# Mutating a minibinder against a CarD family regulator

The target was a CarD family transcriptional regulator from a Lachnospiraceae bacterium, possibly one domain of it: MFNVGDTVVCSNGVCRVEEIGPLAGMGKSAVGRTYYTLRPCFDNAATIYVPVDGDDDALRFALDREEVRELMDEIEDLEQINISDEKKRETEYKNAVNSKDPRKLIRIIKTMYFRRKARVESGKKSTAIDERYFRIAENRLYEEMALALGVDREEVKEYIRNYIEKK

The starting design was a 79-residue minibinder: MKIIIEYKFKAKDRADAEAKAKEIRNQHAAVSPNGRIITFGPLADGLEYMLRFYTNDAPEYGLFETEEEAEAYFDSLEN

This is the structural model for those sequences.
């Protein structure tokens, strides 16, 4: 159960719970149901409505500062995701991005990063699919971490590097 | 269970609104490929349109002048 003012994560990213209540004018399926009204923290143009009595895994609390520190401690040890079937690559990327699991997100980011590096070293370009999902995954991760750490999204990469180097 | 996602965007006319709505739909397909998408407007400010995405519905798209018109249309398909 979430409250107004909570910071939560849905498949579209980190959001603030702005309101809890019924929706008007949203069709027959919404009548008699209570929704969380979510405001994406980094996208003022979007609003997300999630049923309070919906799927248990639709939302989670955003990581707090200590949980983000634990995540940063694990980054070097998290392994790439093995994608043996190229026909399933995009599906694996979609699953990771939509999972709301920050560790799976890091693993797929590492997977795409090293794939890009290997392709460039062999004289190939990165693929459009890799570029699209890398940007989505990185935005999801950095936006959530930025809020927990109290830094700008643009500072997160350097923050992580400095944190790891001091360990 | 149906999540509802709304995007508010500016457009100078209906043709511009359709083009921008198509772009938003295409961007969403990377993350959530299924669902009913309605677009309606202009809103009360005369400048903005609303795109509303209903996840887990059968795929359908429409551009409407009002929210009420869009919902009535999709409600009639369910009956």
């Amino acid at each position: 159960m979430f409250n107004v003012g909570d910071t939560v994560v849905c498949s579209n990213g980190v959001c603030r719970v702005e309101e809890i209540g019924p929706l008007a004018g949203m069709g027959k399926s919404a009548v008699g149901r209570t929704y969380y009204t979510l405001r994406p923290c980094f996208d003022n143009a979007a609003t997300i409505y999630v049923p309070v009595d919906g799927d248990d895994d639709a939302l989670r609390f955003a990581l707090d500062r200590e949980e983000v520190r634990e995540l940063m401690d694990e980054i070097e040890d998290l392994e790439q995701i093995n994608i043996s079937d190229e026909k399933k690559r995009e599906t694996e990327y979609k699953n990771a991005v939509n999972s709301k699991d920050p560790r799976k997100l890091i693993r797929i980011i590492k997977t795409m990063y090293f794939r890009r590096k290997a392709r460039v070293e062999s004289g190939k370009k990165s693929t459009a699919i890799d570029e699209r999902y890398f940007r989505i995954a990185e935005n999801r991760l950095y936006e959530e971490m930025a809020l927990a750490l109290g830094v700008d999204r643009e500072e997160v990469k350097e923050y992580i590097r400095n944190y790891i180097e001091k360990k | 269970m149906k999540i509802i996602i709304e995007y508010k965007f500016k457009a100078k006319d209906r043709a511009d609104a359709e083009a921008k709505a198509k772009e938003i739909r295409n961007q969403h397909a990377a993350v959530s490929p299924n669902g009913r998408i309605i677009t309606f407007g202009p809103l009360a400010d005369g400048l903005e349109y609303m795109l509303r995405f209903y996840t887990n519905d059968a795929p359908e798209y429409g551009l409407f002048e009002t929210e009420e018109e869009a919902e009535a249309y999709f409600d009639s398909l369910e009956n």

The binder's first strand paired with the target through backbone hydrogen bonds, from binder I4, E6 and K8 to target Y49, T47 and A45. On one side, binder helix 1 met target N98 and Y133. On the other, binder strand 3 and helix 2 met the target stretch from G25 to K28.

All structures and outcomes here were computed with a structural model, so the effects are plausible but have not been measured. Each step mutated the parent, the best design up to that point.

## Step 1: E6I and E67D

The modelled interface deteriorated sharply, and the binder had no reliable placement. In the parent, E6 had both lain against and hydrogen-bonded to target Y49. Isoleucine has no polar side-chain group and branches close to the backbone, so it may have fitted poorly. E67, in helix 2, had only grazed target A24 and G25, but its share is unknown.

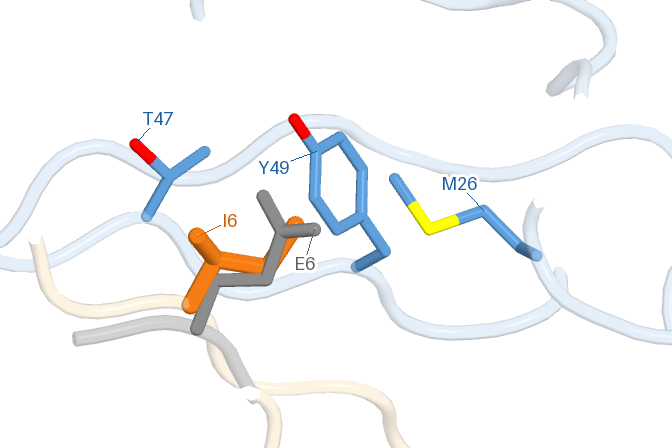
E6I near target M26, T47 and Y49, with the old side chain gray, the new one orange and target residues blue. Throughout, dashed lines are the polar contacts of just the one model drawn; the text counts only contacts that most of the models share.

## Step 2: I4L and E6R

Computed binding went down steeply, leaving no trustworthy complex. Both mutations lay in the pairing strand, where I4 had rested against target M26, Y35 and Y49. Leucine is equally hydrophobic but favors strands less, while arginine put a longer, oppositely charged side chain beside target Y49. Either could have disturbed the pairing.

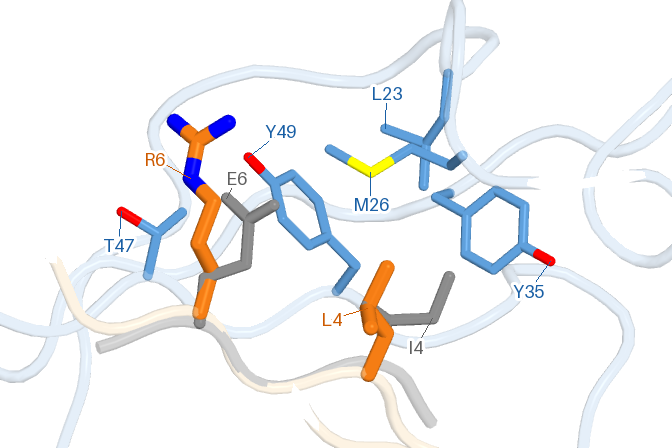
I4L and E6R with target L23, M26, Y35, T47 and Y49.

## Step 3: I4L and D75R

This pair made the modelled interface far worse, and the model could not settle on an arrangement. D75, in helix 2, had lain against target K28, so arginine probably brought like charges together. The reshaped side chain at position 4 may also have contributed.

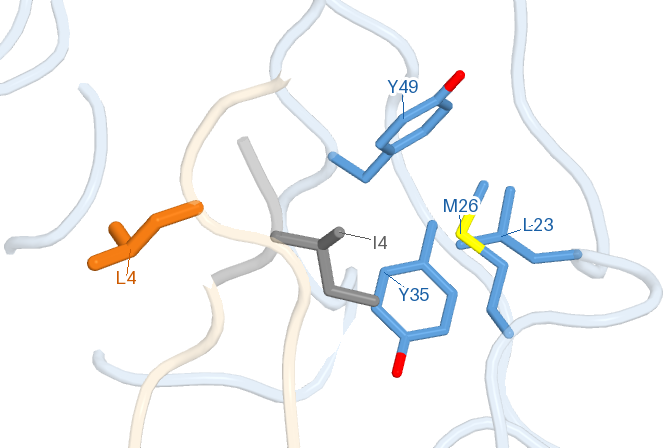
I4L with target L23, M26, Y35 and Y49, the variant overlaid on the parent's pose.

## Step 4: R52E and E71R

Computed binding went down. R52, in strand 3, had hydrogen-bonded to the backbone of target G25 and leaned on M26, whereas the shorter, acidic glutamate made no lasting contact. R71, in helix 2, lay against target G25 and M26 but lacked the glutamate's bond to the G27 backbone. Binder D75 now bonded there instead, while Y54 lost its bond to target M26. The rearranged grip was apparently a poorer one.

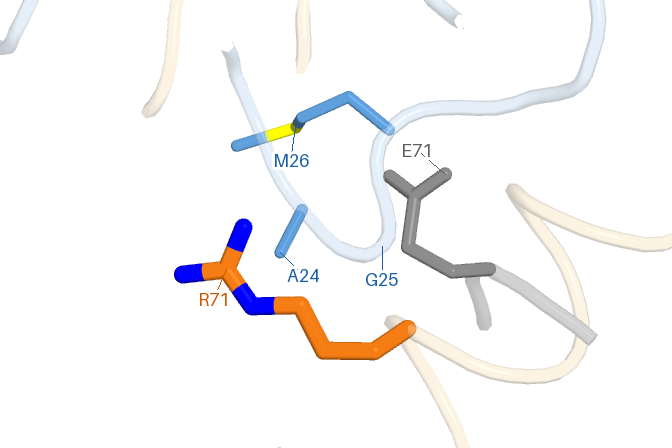
E71R with target A24, G25 and M26, the old binder overlaid on the new pose.

## Step 5: M1F, I4S and A29R

The modelled interface deteriorated severely, with no dependable binding geometry. Small, polar serine could hardly replace I4 against target M26, Y35 and Y49, which is a likely cause. However, the mutations also changed M1, beside target P51 and G54, and added a positive charge to helix 1 near target K94.

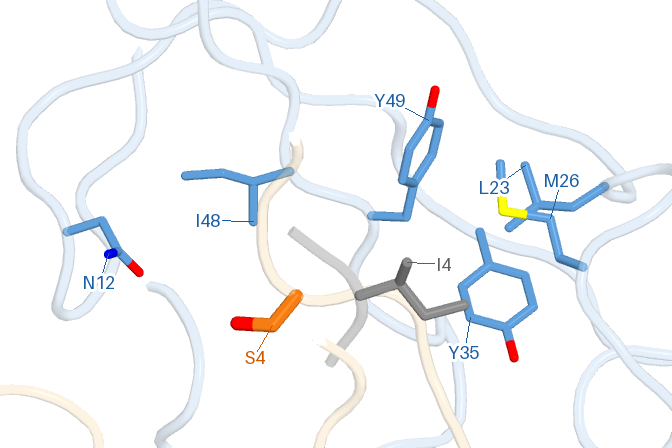
I4S with target N12, L23, M26, Y35, I48 and Y49, the variant superposed on the parent's pose.

## Step 6: R52L and N79Y

With these mutations, computed binding went down. Leucine, lacking arginine's reach and hydrogen-bond donors, held neither target G25 nor M26, and binder I4 also came away from M26. The terminal N79 had only brushed target K28, and tyrosine found no stable partner. Together with step 4, this suggested that R52 helped hold the target loop.

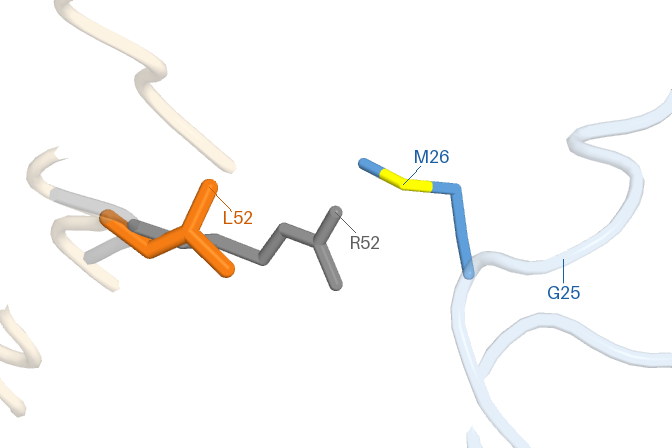
R52L beside target G25 and M26.

## Step 7: K2W and A30V

The modelled interface deteriorated. K2 had hydrogen-bonded to target S29, while tryptophan merely skimmed Y35, Y49 and P51. In helix 1, V30 touched target R132, Y133 and I136 but lacked alanine's backbone bond to Y133. Its branched side chain may have nudged the helix out of position, so touching more of the target was not necessarily useful.

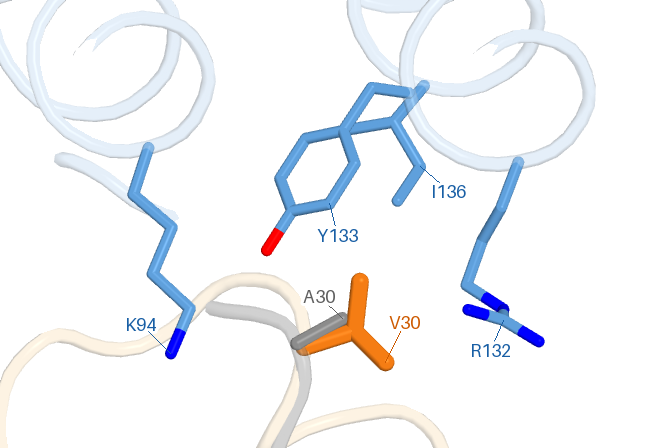
A30V among target K94, R132, Y133 and I136.

## Step 8: I4L, Y54N and E67Q

Computed binding went down. L4 kept the backbone bond and side-chain contact with target Y49 but lost M26 and Y35. In strand 3, the shorter N54 no longer reached the backbone of target M26. A new bond from Q67 to the target G25 backbone apparently did not compensate. Since a complex was still predicted, I4L alone probably did not explain the collapses in steps 2 and 3.

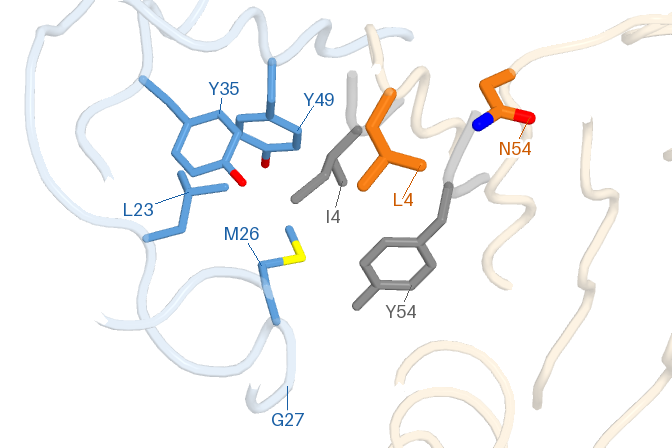
I4L and Y54N with target L23, M26, G27, Y35 and Y49.

## Step 9: M1Y and V31N

Here the modelled interface deteriorated. Y1 gained a hydrogen bond to target R33 and lay against P51 and D53. In helix 1, however, N31 lost valine's backbone bond to target N98 and only grazed I136 and R140. Binder R52 and Y54 also lost their bonds to the target loop, hinting that the whole binder had shifted.

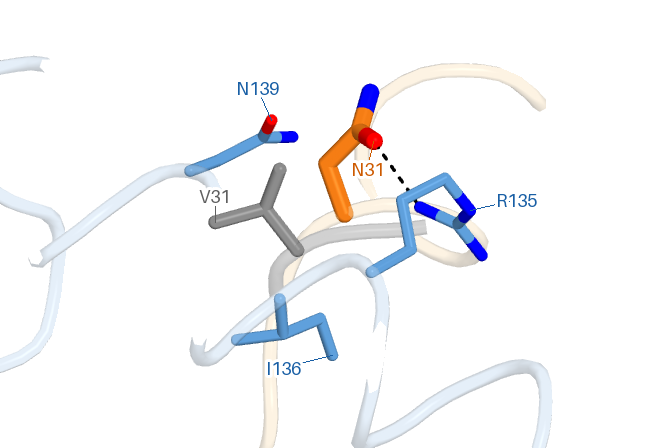
V31N with target R135, I136 and N139, the old binder superposed on the new pose.

## Step 10: M1F and I5L

Computed binding went down despite the conservative chemistry. F1 kept methionine's contacts with target P51 and G54 and added D53, while L5 still met target I48. Binder Y54 lost its bond to target M26, but the contacts at the mutated positions did not explain the result.

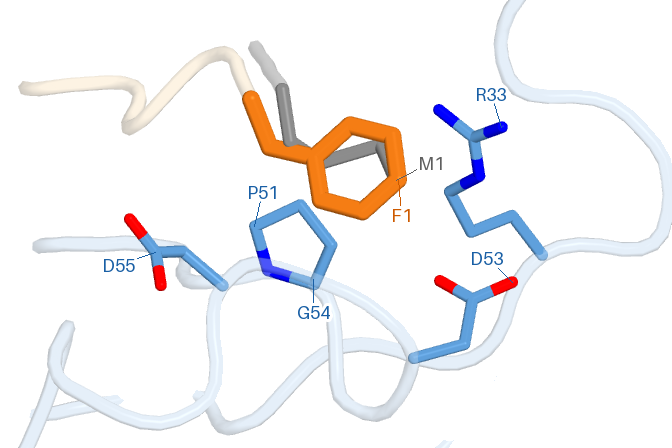
M1F near target R33, P51, D53, G54 and D55.

## Step 11: I4Q, E6R and R52Q

A large deterioration of the modelled interface followed, and no credible complex emerged. Glutamine made the hydrophobic position 4 polar, arginine reversed the charge beside target Y49, and Q52 shortened the side chain that had reached target G25. Any of these could have mattered.

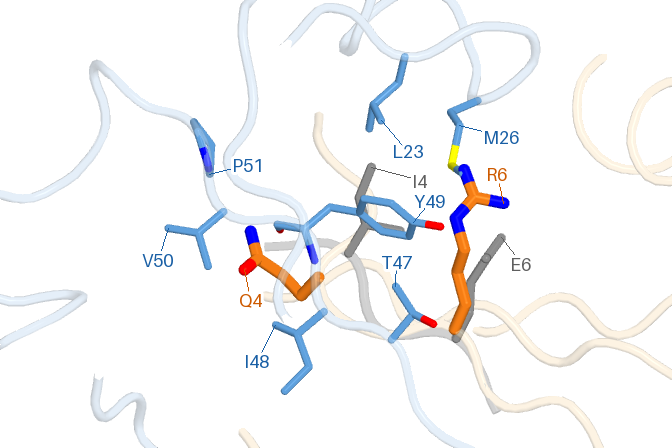
E6R and I4Q with target L23, M26 and T47 through P51, the variant overlaid on the parent's pose.

## Step 12: E6D and F74I

The modelled interface improved, and this variant became the parent. D6 kept the backbone bond to target T47 and still lay against Y49, though without hydrogen-bonding to it. That bond was evidently dispensable, so a compact acidic side chain may have been what suited this spot. Position 74, in helix 2, had no lasting target contact before or after. Binder R52 and Y54 lost their loop bonds and I4 left target Y35, so the contacts did not account for the gain.

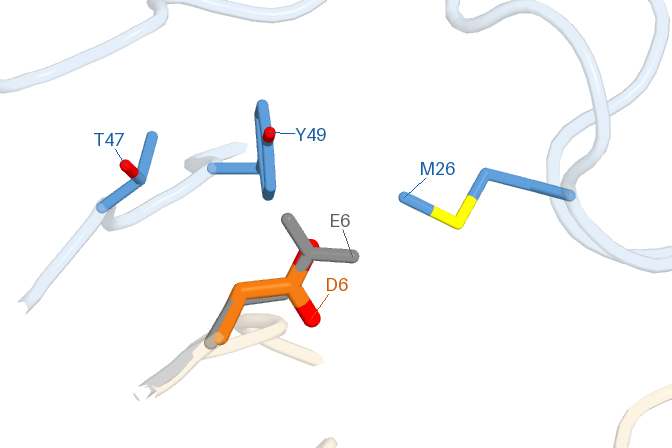
E6D with target M26, T47 and Y49.

## Step 13: I3L and D75F

Computed binding went down sharply, and the binder's placement became uncertain. I3 had rested on target V50 just before the pairing strand, where leucine's different branching may have fitted badly. D75 had lain against target K28 and bonded to its backbone, a bond that phenylalanine's side chain cannot make. The two effects could not be separated.

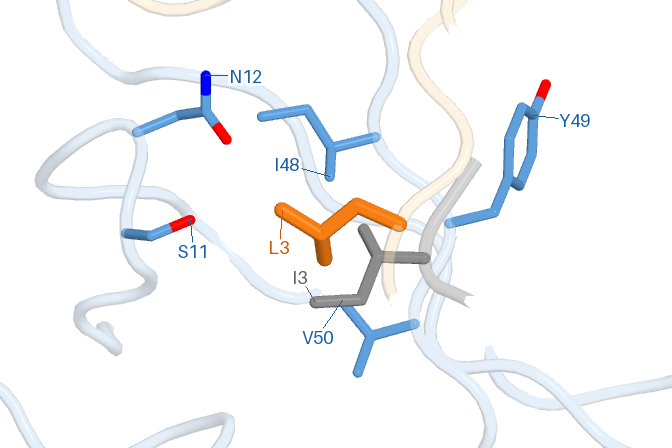
I3L with target S11, N12, I48, Y49 and V50.

## Step 14: A29E, A30N and D75Y

Computed binding stayed about level, and the parent was retained. E29 only brushed target K94, despite their opposite charges. N30 leaned on target R132 instead of Y133. Y75 stayed against target K28 without the backbone bond, suggesting that a ring at position 75 was not enough to explain step 13.

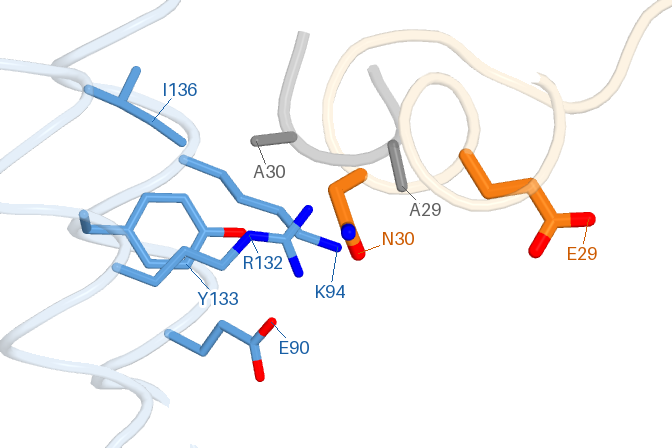
A30N and A29E with target E90, K94, R132, Y133 and I136.

## Step 15: L63F and D75N

Computed binding went up, and both mutations were carried forward. N75 kept aspartate's contact and backbone bond with target K28, so a negative charge was not needed there. Position 63, in strand 4, made no lasting target contact, though phenylalanine may have acted through the binder's fold. Binder Y54 regained its bond to target M26 and also lay against it, while E71 moved from M26 to G25. A better-seated loop may explain the gain.

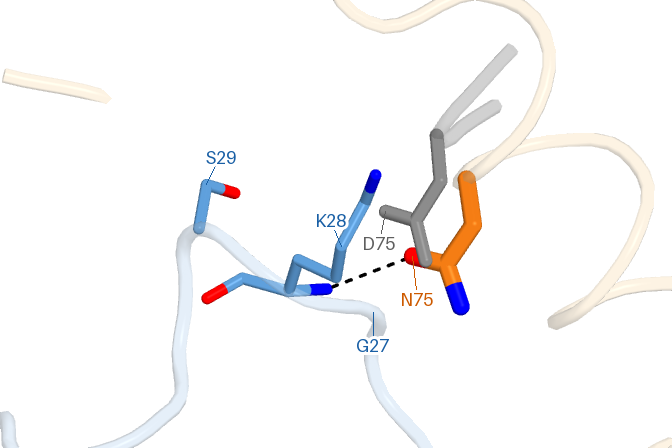
D75N beside target G27, K28 and S29.

## Step 16: K2S, Q27G and H28M

The modelled interface improved, making this the new parent. In helix 1, Q27 had made no lasting contact, but glycine's backbone hydrogen-bonded to target R132. Removing the side chain may have let the arginine approach. M28 gave up histidine's faint contact with target N12, and S2, like the parent's lysine, only skimmed the target. The new bond was a plausible cause, although no variant isolated it.

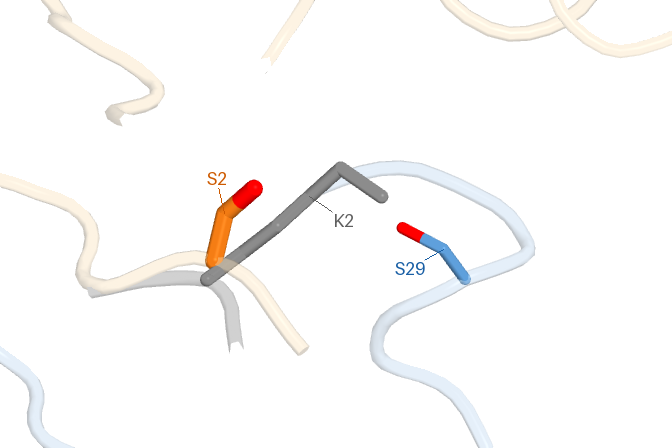
K2S near target S29.

## Step 17: S2E, A30F and N75Q

The modelled interface deteriorated. F30 still touched target Y133 but lost the backbone bond to it and the contact with R132, and neighboring A29 lost its backbone bond to target K94. The ring may have held helix 1 away. The longer Q75 lost its bond to target K28 and only grazed it, while E2 remained peripheral.

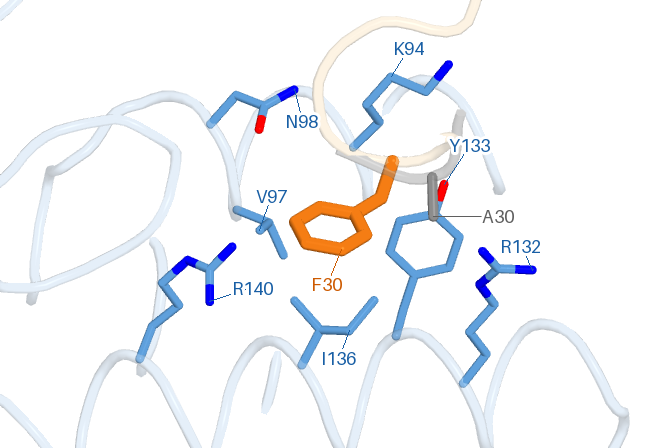
A30F with target K94, V97, N98, R132, Y133, I136 and R140.

## The resulting design

The best design came from step 16 and carried K2S, E6D, Q27G, H28M, L63F, F74I and D75N: MSIIIDYKFKAKDRADAEAKAKEIRNGMAAVSPNGRIITFGPLADGLEYMLRFYTNDAPEYGFFETEEEAEAYINSLEN

Its interface was confidently modelled, and its computed binding was far above that of the starting design.

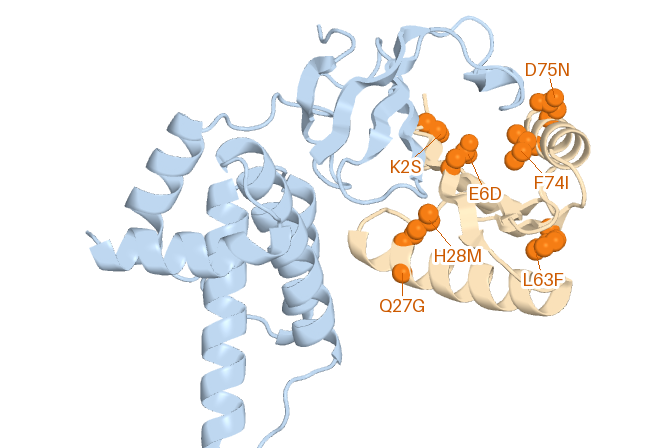
The whole final complex, with the target pale blue, the binder pale orange and side chains that differ from the start as orange spheres.

## What this target wants from a binder

Because mutations always came in groups, these preferences are inferences. The predictions favored a strand paired with target A45, T47 and Y49 through binder positions 8, 6 and 4. They favored branched, hydrophobic isoleucines at 3, 4 and 5, against target V50, M26 and Y49, and I48 respectively, with a short acidic residue at 6. Every variant that replaced I4, or put isoleucine or arginine at 6, fared worse.

Along helix 1, the predictions favored compact residues that let the backbone bond to target K94, N98, R132 and Y133: G27, A29, A30 and V31. Asparagine at 30 was tolerated, whereas variants with valine or phenylalanine there lost ground.

Around target G25 to K28, they favored the long hydrogen-bond donors R52 and Y54, with E71 alongside and a short polar residue such as asparagine at 75. They argued against shortening 52 or 54, placing a positive charge beside target K28, or adding aromatic bulk at the binder's N-terminus.